User: The target is a bacterial aldose 1-epimerase: MVKSRTFGRLPDGTEVQAHTLANPAMELEVITYGGIVTRLLVPDRSGRREDVVLGFNQLEPYLAGHPYFGCITGRVAGRITAGVFELEGHRFALAVNNGPNHLHGGWAGLDKKNWRAEVPADSEVPELRLQLTSPDGEEGYPGTLRVEVIYRLLPPATWEIDYRATTDRPTLVNLTQHAYFHLGGEGSGTVENHRLEIHADNFMPTDGDLTLLGVPESVDGKPDDVRVSRRLGDILPSLLHQHGNLYATRPATGLRRVAKLSEPESGRNMEVWTDEPAIQFYAGSFLDGSLTGKSGHPYRRHAGLCLECQRYPMPGGPEGFGSPLVLPGGGYRQKTQYRFSAD
The starting design is a 91-residue minibinder: MKESLKKKIEKINEEVDKESEGLPPELVKYIKVTLAYNIALKEFVEEDISEEEKEELKKELSKILKKFQRKYPNNHNPKFNYLMRFFIKKI

Here is the predicted structure of the unmutated complex.
């Protein structure tokens, strides 16, 4: 079941639509601006559905500025060092928007576009197709990029995201979903009582400007080691990097589980399944209470967390993190699933 | 700094001053330094300025950014965001 309504209007008068995907277990609201997930209802152990993602009830706060709540992020999620990269001997300058670096597609990335939405007739599951074309030169990126992101609700309680892109010239693509999760309910407090497990032996450290250092480190012996389930409150004060970690997940062919998040009070679990080689964990450490969410509560430090499946944001990165390089004829594909259950 | 780069930066700074009425001075300064760095980066990839000139602007940007981020850790100013998007397309 997919229901549609007007969510608001951009300053140029363009309408922003909201599309609500629903099955017997769960509900997902997506707006065409940024492909943003504004609401995700998931049942607890008693079957009671609550909203588990940070966001807003109205368009205006999304336009005013926020830390990528629920966005499709691209062309390249993550930081490109110094805003420069090289392909086939040619250098490209990208817009620098985060200290000395290019972050999340620049000043007007894919999270700030109004995507064209299509709801397929007679789909076997609730499905929303989001499409856009990013023209050659947009934010400094070479090549015209055609992007499709498909949201699906798979039974019983799986949110699937299928990403596809094609280009007419060599370019970079690294798409992700930047949702902030709180499995106890949006606005209900910090994520300290969540337990996190990420199946990764290595992560990529950063310097003081959040620039990726390019040499992976082992998680072994570090507070950042979440290869077995850890309570976040026991590790968050000791994490080496406040912006979180880009982890290299263990290699595999195809879709596999790379992480699990659980919240014991509600009983909600979320497994992250992906065919991507890396996952960015971020525990909301930069949330400062200046933004008030859907439940009327300010989003303070650790009010939600991100698990963003992706690749290394630059070509020529270390083994195990993948590459954002996309060539004509080859295309880009990612599949990621957030699979929910309750104990 | 090359004279042609200086002229481009001075021109954009004048335009920013005309459009930034009502913004805190720190945000206006952050806009200007960010745009100057992005102009320099385009000149660098076109081989019009040296690596040294790029690094000088990067150091200035880093200092201003750190001061700005400490004072305004989550910038939600709609006029700031609009002006950055407007000027980044123009340069």
How does it sit?

Reply: All structures and binding effects here are computed, not measured. On binder helix 2, Y37 and N38 meet target V96, while L41, F44 and V45 cover the strands carrying target V84, R91 and A93. Binder E47, just beyond, forms a salt bridge with R91. Helix 3 touches the target's G99–P100 loop, and the following binder loop reaches target G65, D288 and S290. Binder T34 and helix 4 residues F80, M84, R85 and I88 gather around target W107.

User: Should the binder substitution Y37F be avoided?

Reply: In this design, yes: predicted binding drops. The ring still rests on target V96 without its hydroxyl, but hydrogen bonds disappear elsewhere, from the binder's F44 backbone to target R91 and from binder H76 to target S290. The local contact doesn't explain the drop.

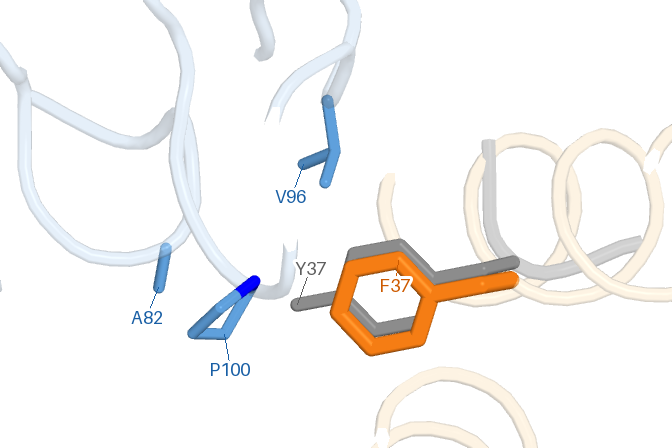
Y37F beside target A82, V96 and P100, with the old side chain gray, the new one orange and target residues blue. Here and below, any dashes link polar atoms that lie close in one sampled model; the text counts only contacts that most of the models share.

User: Is K58M+R85W+I88L better, worse or the same?

Reply: Far worse, by prediction, with no reliable binding arrangement. Binder K58 originally touches target P100, R85 lies against W107 and K112, and I88 against A95 and W107. A bulky tryptophan or a differently branched leucine might crowd the W107 patch, but no substitution is tested alone.

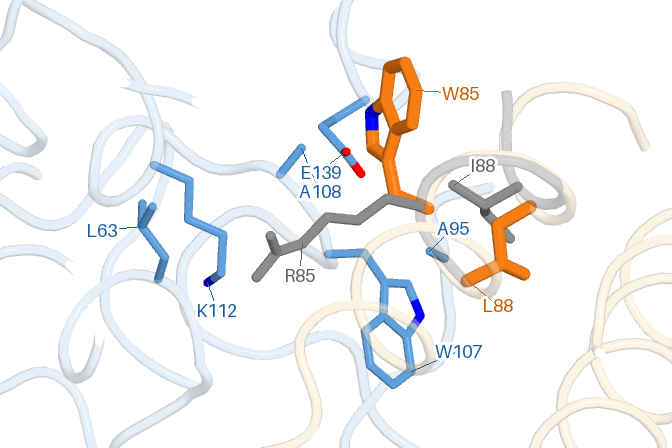
R85W and I88L near target A95, W107 and K112.

User: Does F44I+E47K+N77Y+R85K weaken binding?

Reply: Yes, severely in the prediction, and the complex no longer takes a dependable shape. Binder F44 and E47 both engage target R91 in the starting design, so removing the ring and reversing the charge could hurt there. However, the set also alters N77, which grazes target A64, and R85 beside target W107.

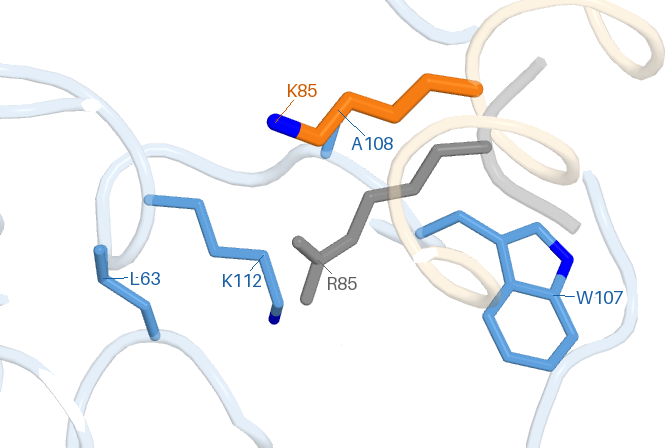
R85K near target L63, W107, A108 and K112.

User: Does E47P bind more or less avidly than the best design so far?

Reply: Less avidly, in the model. Proline cannot make the salt bridge to target R91, and binder F44's backbone bond to R91 goes too. Binder K66 and Q69 pick up contacts with target D209 and G99, respectively, which apparently don't compensate.

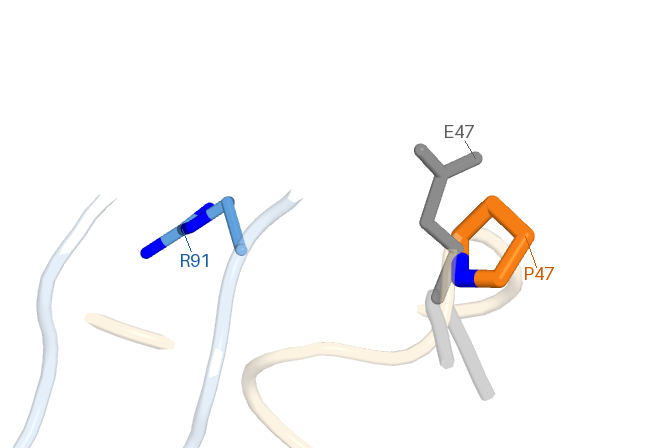
E47P beside target R91.

User: What is V45I+E47K+F80M+R85Y likely to do?

Reply: Likely diminish binding. Binder I45 keeps the strand contacts and adds a backbone bond to target R91, but K47 puts a positive charge beside that arginine. On helix 4, M80 only brushes target W107, and Y85 leaves it for A108 and E139. Charge repulsion and poorer coverage of W107 are both plausible causes.

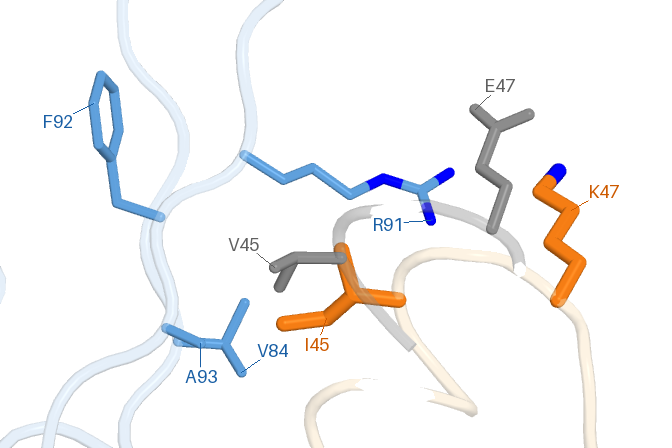
V45I and E47K near target V84, R91, F92 and A93.

User: Should Y30Q+N38M+N74V+M84I be avoided?

Reply: Yes, predicted binding falls sharply, and no convincing complex forms. Binder N38 and N74 normally hydrogen-bond to the target's V96 backbone and D288, which methionine and valine side chains cannot do. M84 and, faintly, Y30 touch target W107, so the damage could come from several places.

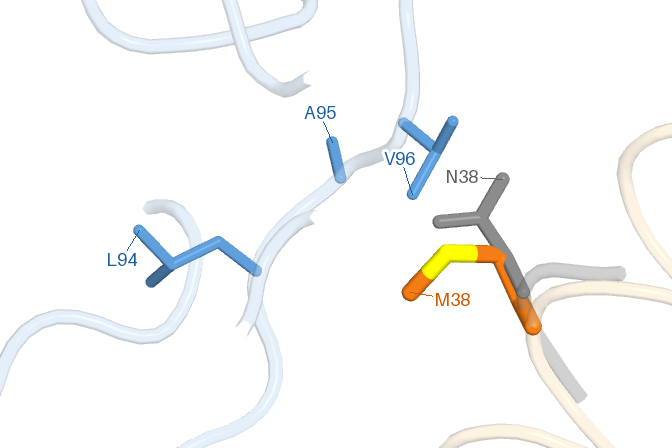
N38M beside target L94, A95 and V96.

User: How does P73K compare with the best design so far?

Reply: It is predicted to be worse. The binder's loop proline just reaches target D288, and lysine, despite its complementary charge, finds no lasting partner. Binder Q69 gains contact with target G99, while the F44 and E47 bonds to target R91 are lost, suggesting a shift across the interface.

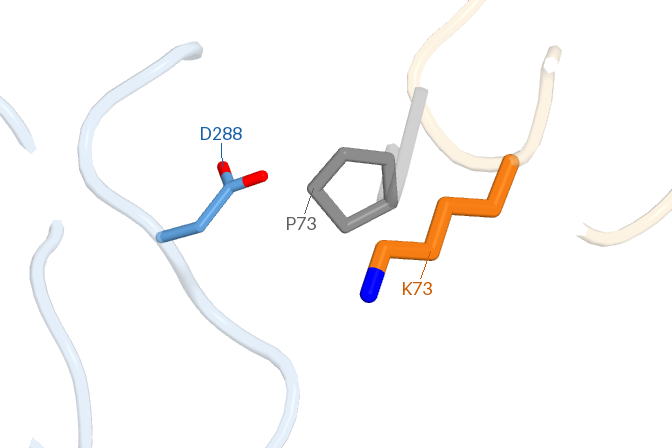
P73K near target D288.

User: Does K58P weaken binding?

Reply: No, it greatly strengthens predicted binding, and this becomes the best design so far. Lysine's contact with target P100 goes, and proline makes no stable contact of its own. Binder K66 now meets target P100 and D209, and V45 reaches F92. Proline may reshape helix 3 and reseat the binder. The F44 and E47 bonds to target R91 vanish here too, as does binder H76's bond to target S290, so these are evidently dispensable.

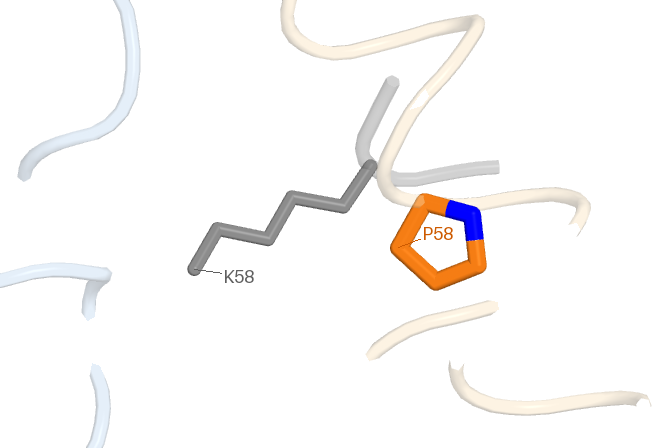
K58P, with the old binder laid onto the new pose and no target residue close enough to draw.

User: With K58P in place, does F44W+Q69N bind more or less avidly?

Reply: More avidly, by prediction, so both are carried forward. Binder F44 by now scarcely reaches target R91, whereas W44 lies against V84 and R91 and restores the backbone bond. The shorter N69 stays on target N98 and G99 but loses the hydrogen bond to G99. The larger ring covering the strands is a plausible source of the gain, though it isn't isolated.

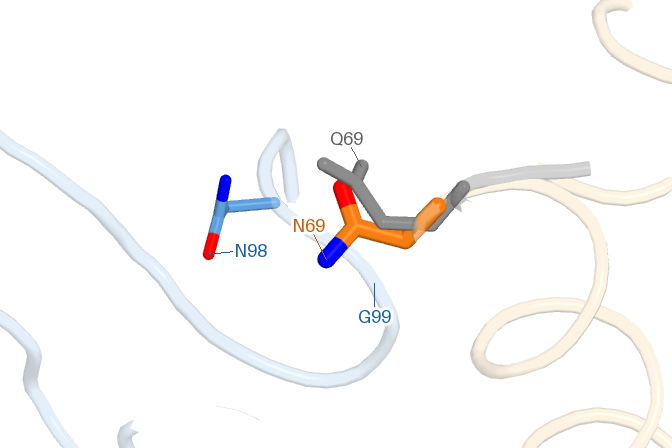
Q69N beside target N98 and G99.

User: What is Y37F likely to do in this design?

Reply: Likely nothing much to binding, and it isn't kept. Binder F37 retains target V96 but loses P100. Binder K66 gains a salt bridge to target D209, while N69 slips off N98. Since the same substitution hurts the starting design, its effect seems to depend on the surroundings.

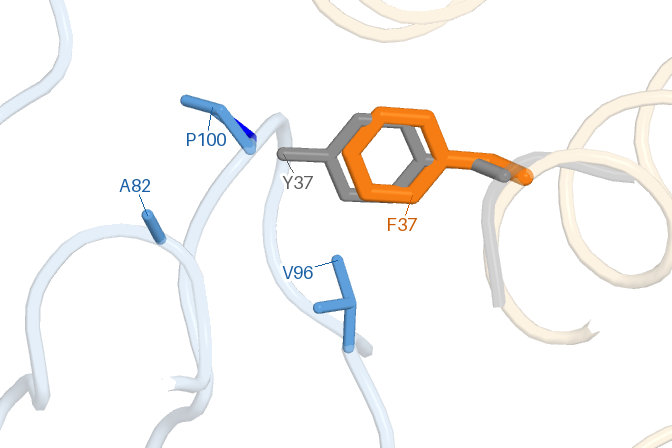
Y37F near target A82, V96 and P100.

User: Should L41M+L65F+K66M+R70H be avoided?

Reply: Yes, modelled binding drops steeply. Binder M41 gives up leucine's hold on target G83 and V84 and only skims A93, while F65 moves from G99 to V96. M66 loses target D209, and H70 offers it a hydrogen bond in place of arginine's salt bridge. Removing positive charge near that aspartate may matter, as may the looser strand packing.

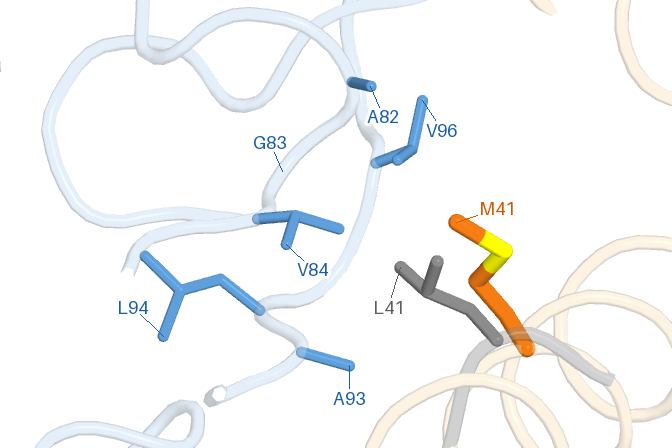
L41M near target G83, V84 and A93.

User: Is S62N+F80A better, worse or the same?

Reply: Much worse, in the prediction. Binder S62 only grazes target P100, and asparagine adds just faint contacts with G99 and D209. Alanine at 80 is too short to reach target W107, so the ring-to-ring contact probably counts. Binder Y37 and K66 also leave target P100, so a disturbance from N62 remains possible.

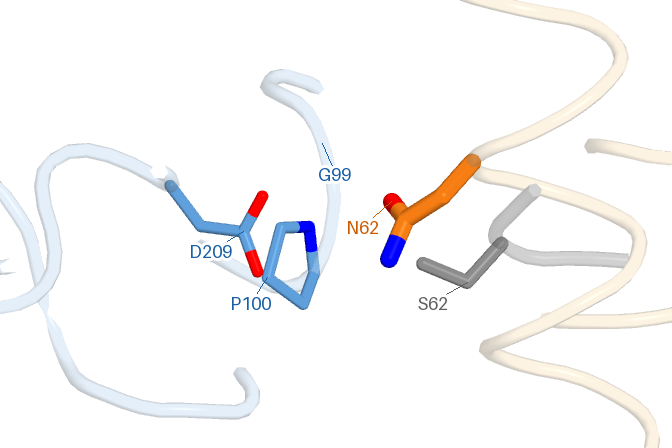
S62N near target G99, P100 and D209, with the old binder laid onto the new pose.

User: Does Y37F+L41V+P73R+N75L weaken binding?

Reply: No, it is predicted to strengthen it, giving a new best design so far. Binder F37 keeps both target V96 and P100 this time, and the smaller V41 sits more lightly on the strands. In the binder's loop, R73 reaches target F286, L75 brushes A64 and G65, and N74 settles against D288. Arginine's flat, charged tip suits an aromatic ring, so the loop may supply the gain, but the substitutions can only be judged together.

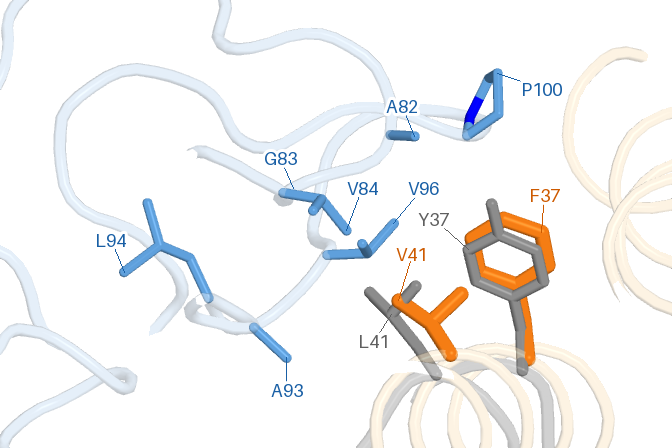
L41V and Y37F near target V84, A93, V96 and P100.

User: Does adding P58F+K63P+H76Q make it bind more or less avidly?

Reply: More avidly, as computed, and the set is kept. Binder F58 just touches target A82, and position 63 stays clear of the target. Q76 trades histidine's hydrogen bonds to target G65 and S290 for contact with A64, retaining L291, and binder N81 bonds to the A64 backbone. Position 58 evidently needn't be proline. P63 might take over a shaping role in helix 3, though the contacts cannot establish that.

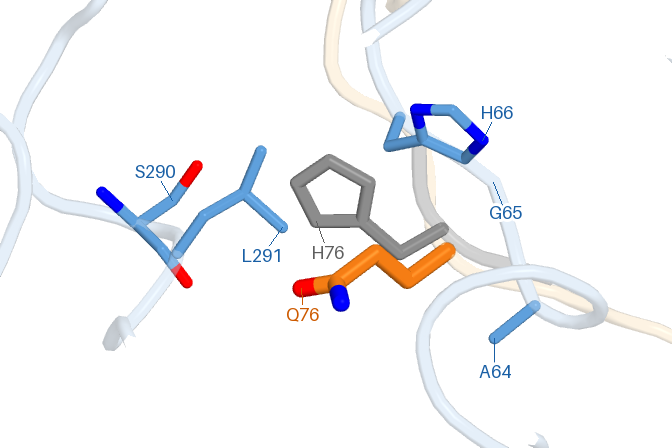
H76Q near target A64, G65, S290 and L291.

User: What is V45W+N69R likely to do?

Reply: Likely diminish binding a great deal. Binder W45 adds contact with target F85 and bonds to R91 and F92, and R69 adds a salt bridge to D209. Yet binder W44 loses its packing against target R91, L65 leaves G99, and K66 leaves P100. The larger side chains may push their neighbours out of place.

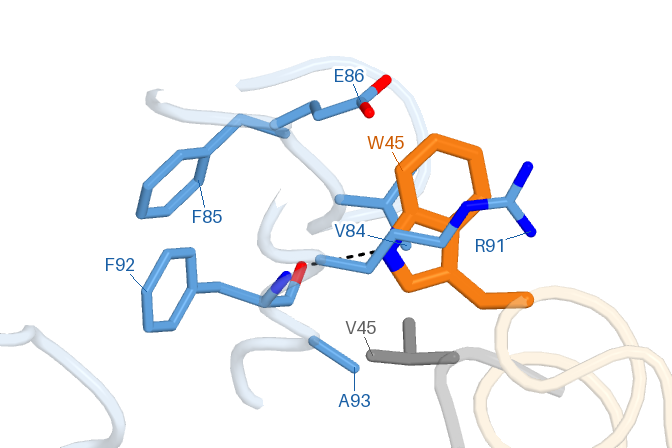
V45W near target V84, F85, R91, F92 and A93.

User: Should N38L+K42G+N81Y+M84E be avoided?

Reply: Yes, predicted binding collapses, with no trustworthy placement on the target. The set removes the binder asparagines that bond to the backbone at target V96 and A64, and puts a charge where M84 lies against target W107. K42 only grazes target A93, but glycine could loosen helix 2. Any of these might contribute.

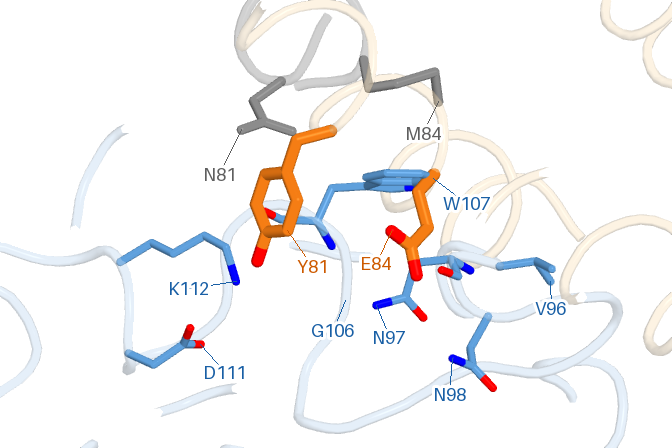
N81Y and M84E near target N98, W107 and K112, with the variant laid onto the earlier design's pose.

User: Which design is best overall, and what does this target want?

Reply: The best carries Y37F+L41V+F44W+K58F+K63P+Q69N+P73R+N75L+H76Q. It is predicted to bind far better than the start, with a confidently modelled interface.
Its sequence is: MKESLKKKIEKINEEVDKESEGLPPELVKYIKVTLAFNIAVKEWVEEDISEEEKEELFKELSPILKKFNRKYRNLQNPKFNYLMRFFIKKI

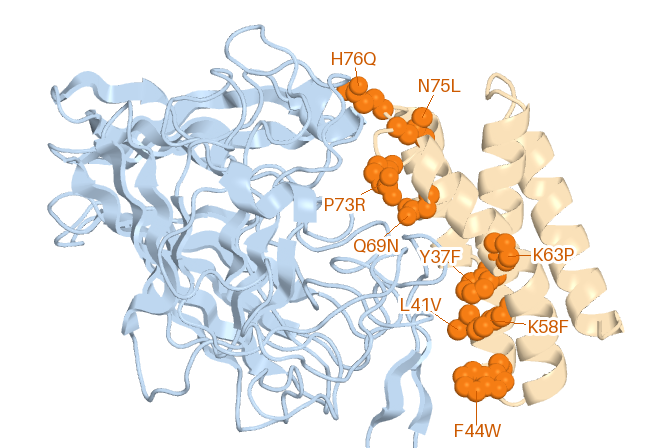
The whole final complex, with the target pale blue, the binder pale orange and side chains that differ from the start as orange spheres.

The predictions favor largely nonpolar cover for target W107, from binder T34, F80, M84, I88 and the long side chain of R85. On the target's V84, R91 and A93 strands, they favor a large aromatic at binder 44 beside compact valines at 41 and 45, with a ring at 37 spanning target V96 and P100.

Around these patches, the favored design has asparagines at binder 38, 69, 74 and 81, bonding respectively to target V96, N98, D288 and A64. Binder K66 and R70 supply positive charge for target D209, R73 rests on F286, and Q76 meets A64 and L291. Helix 3 matters even where it hardly touches the target, as position 58 shows.

The predictions argue against stripping the ring from binder 80, replacing the asparagines at 38, 74 or 81 with hydrophobic residues, putting lysine at 47 beside target R91, removing the positive charges facing D209, or enlarging 45 and 69 together. These cautions come from combined substitutions, so they apply more firmly to the sets than to any single residue.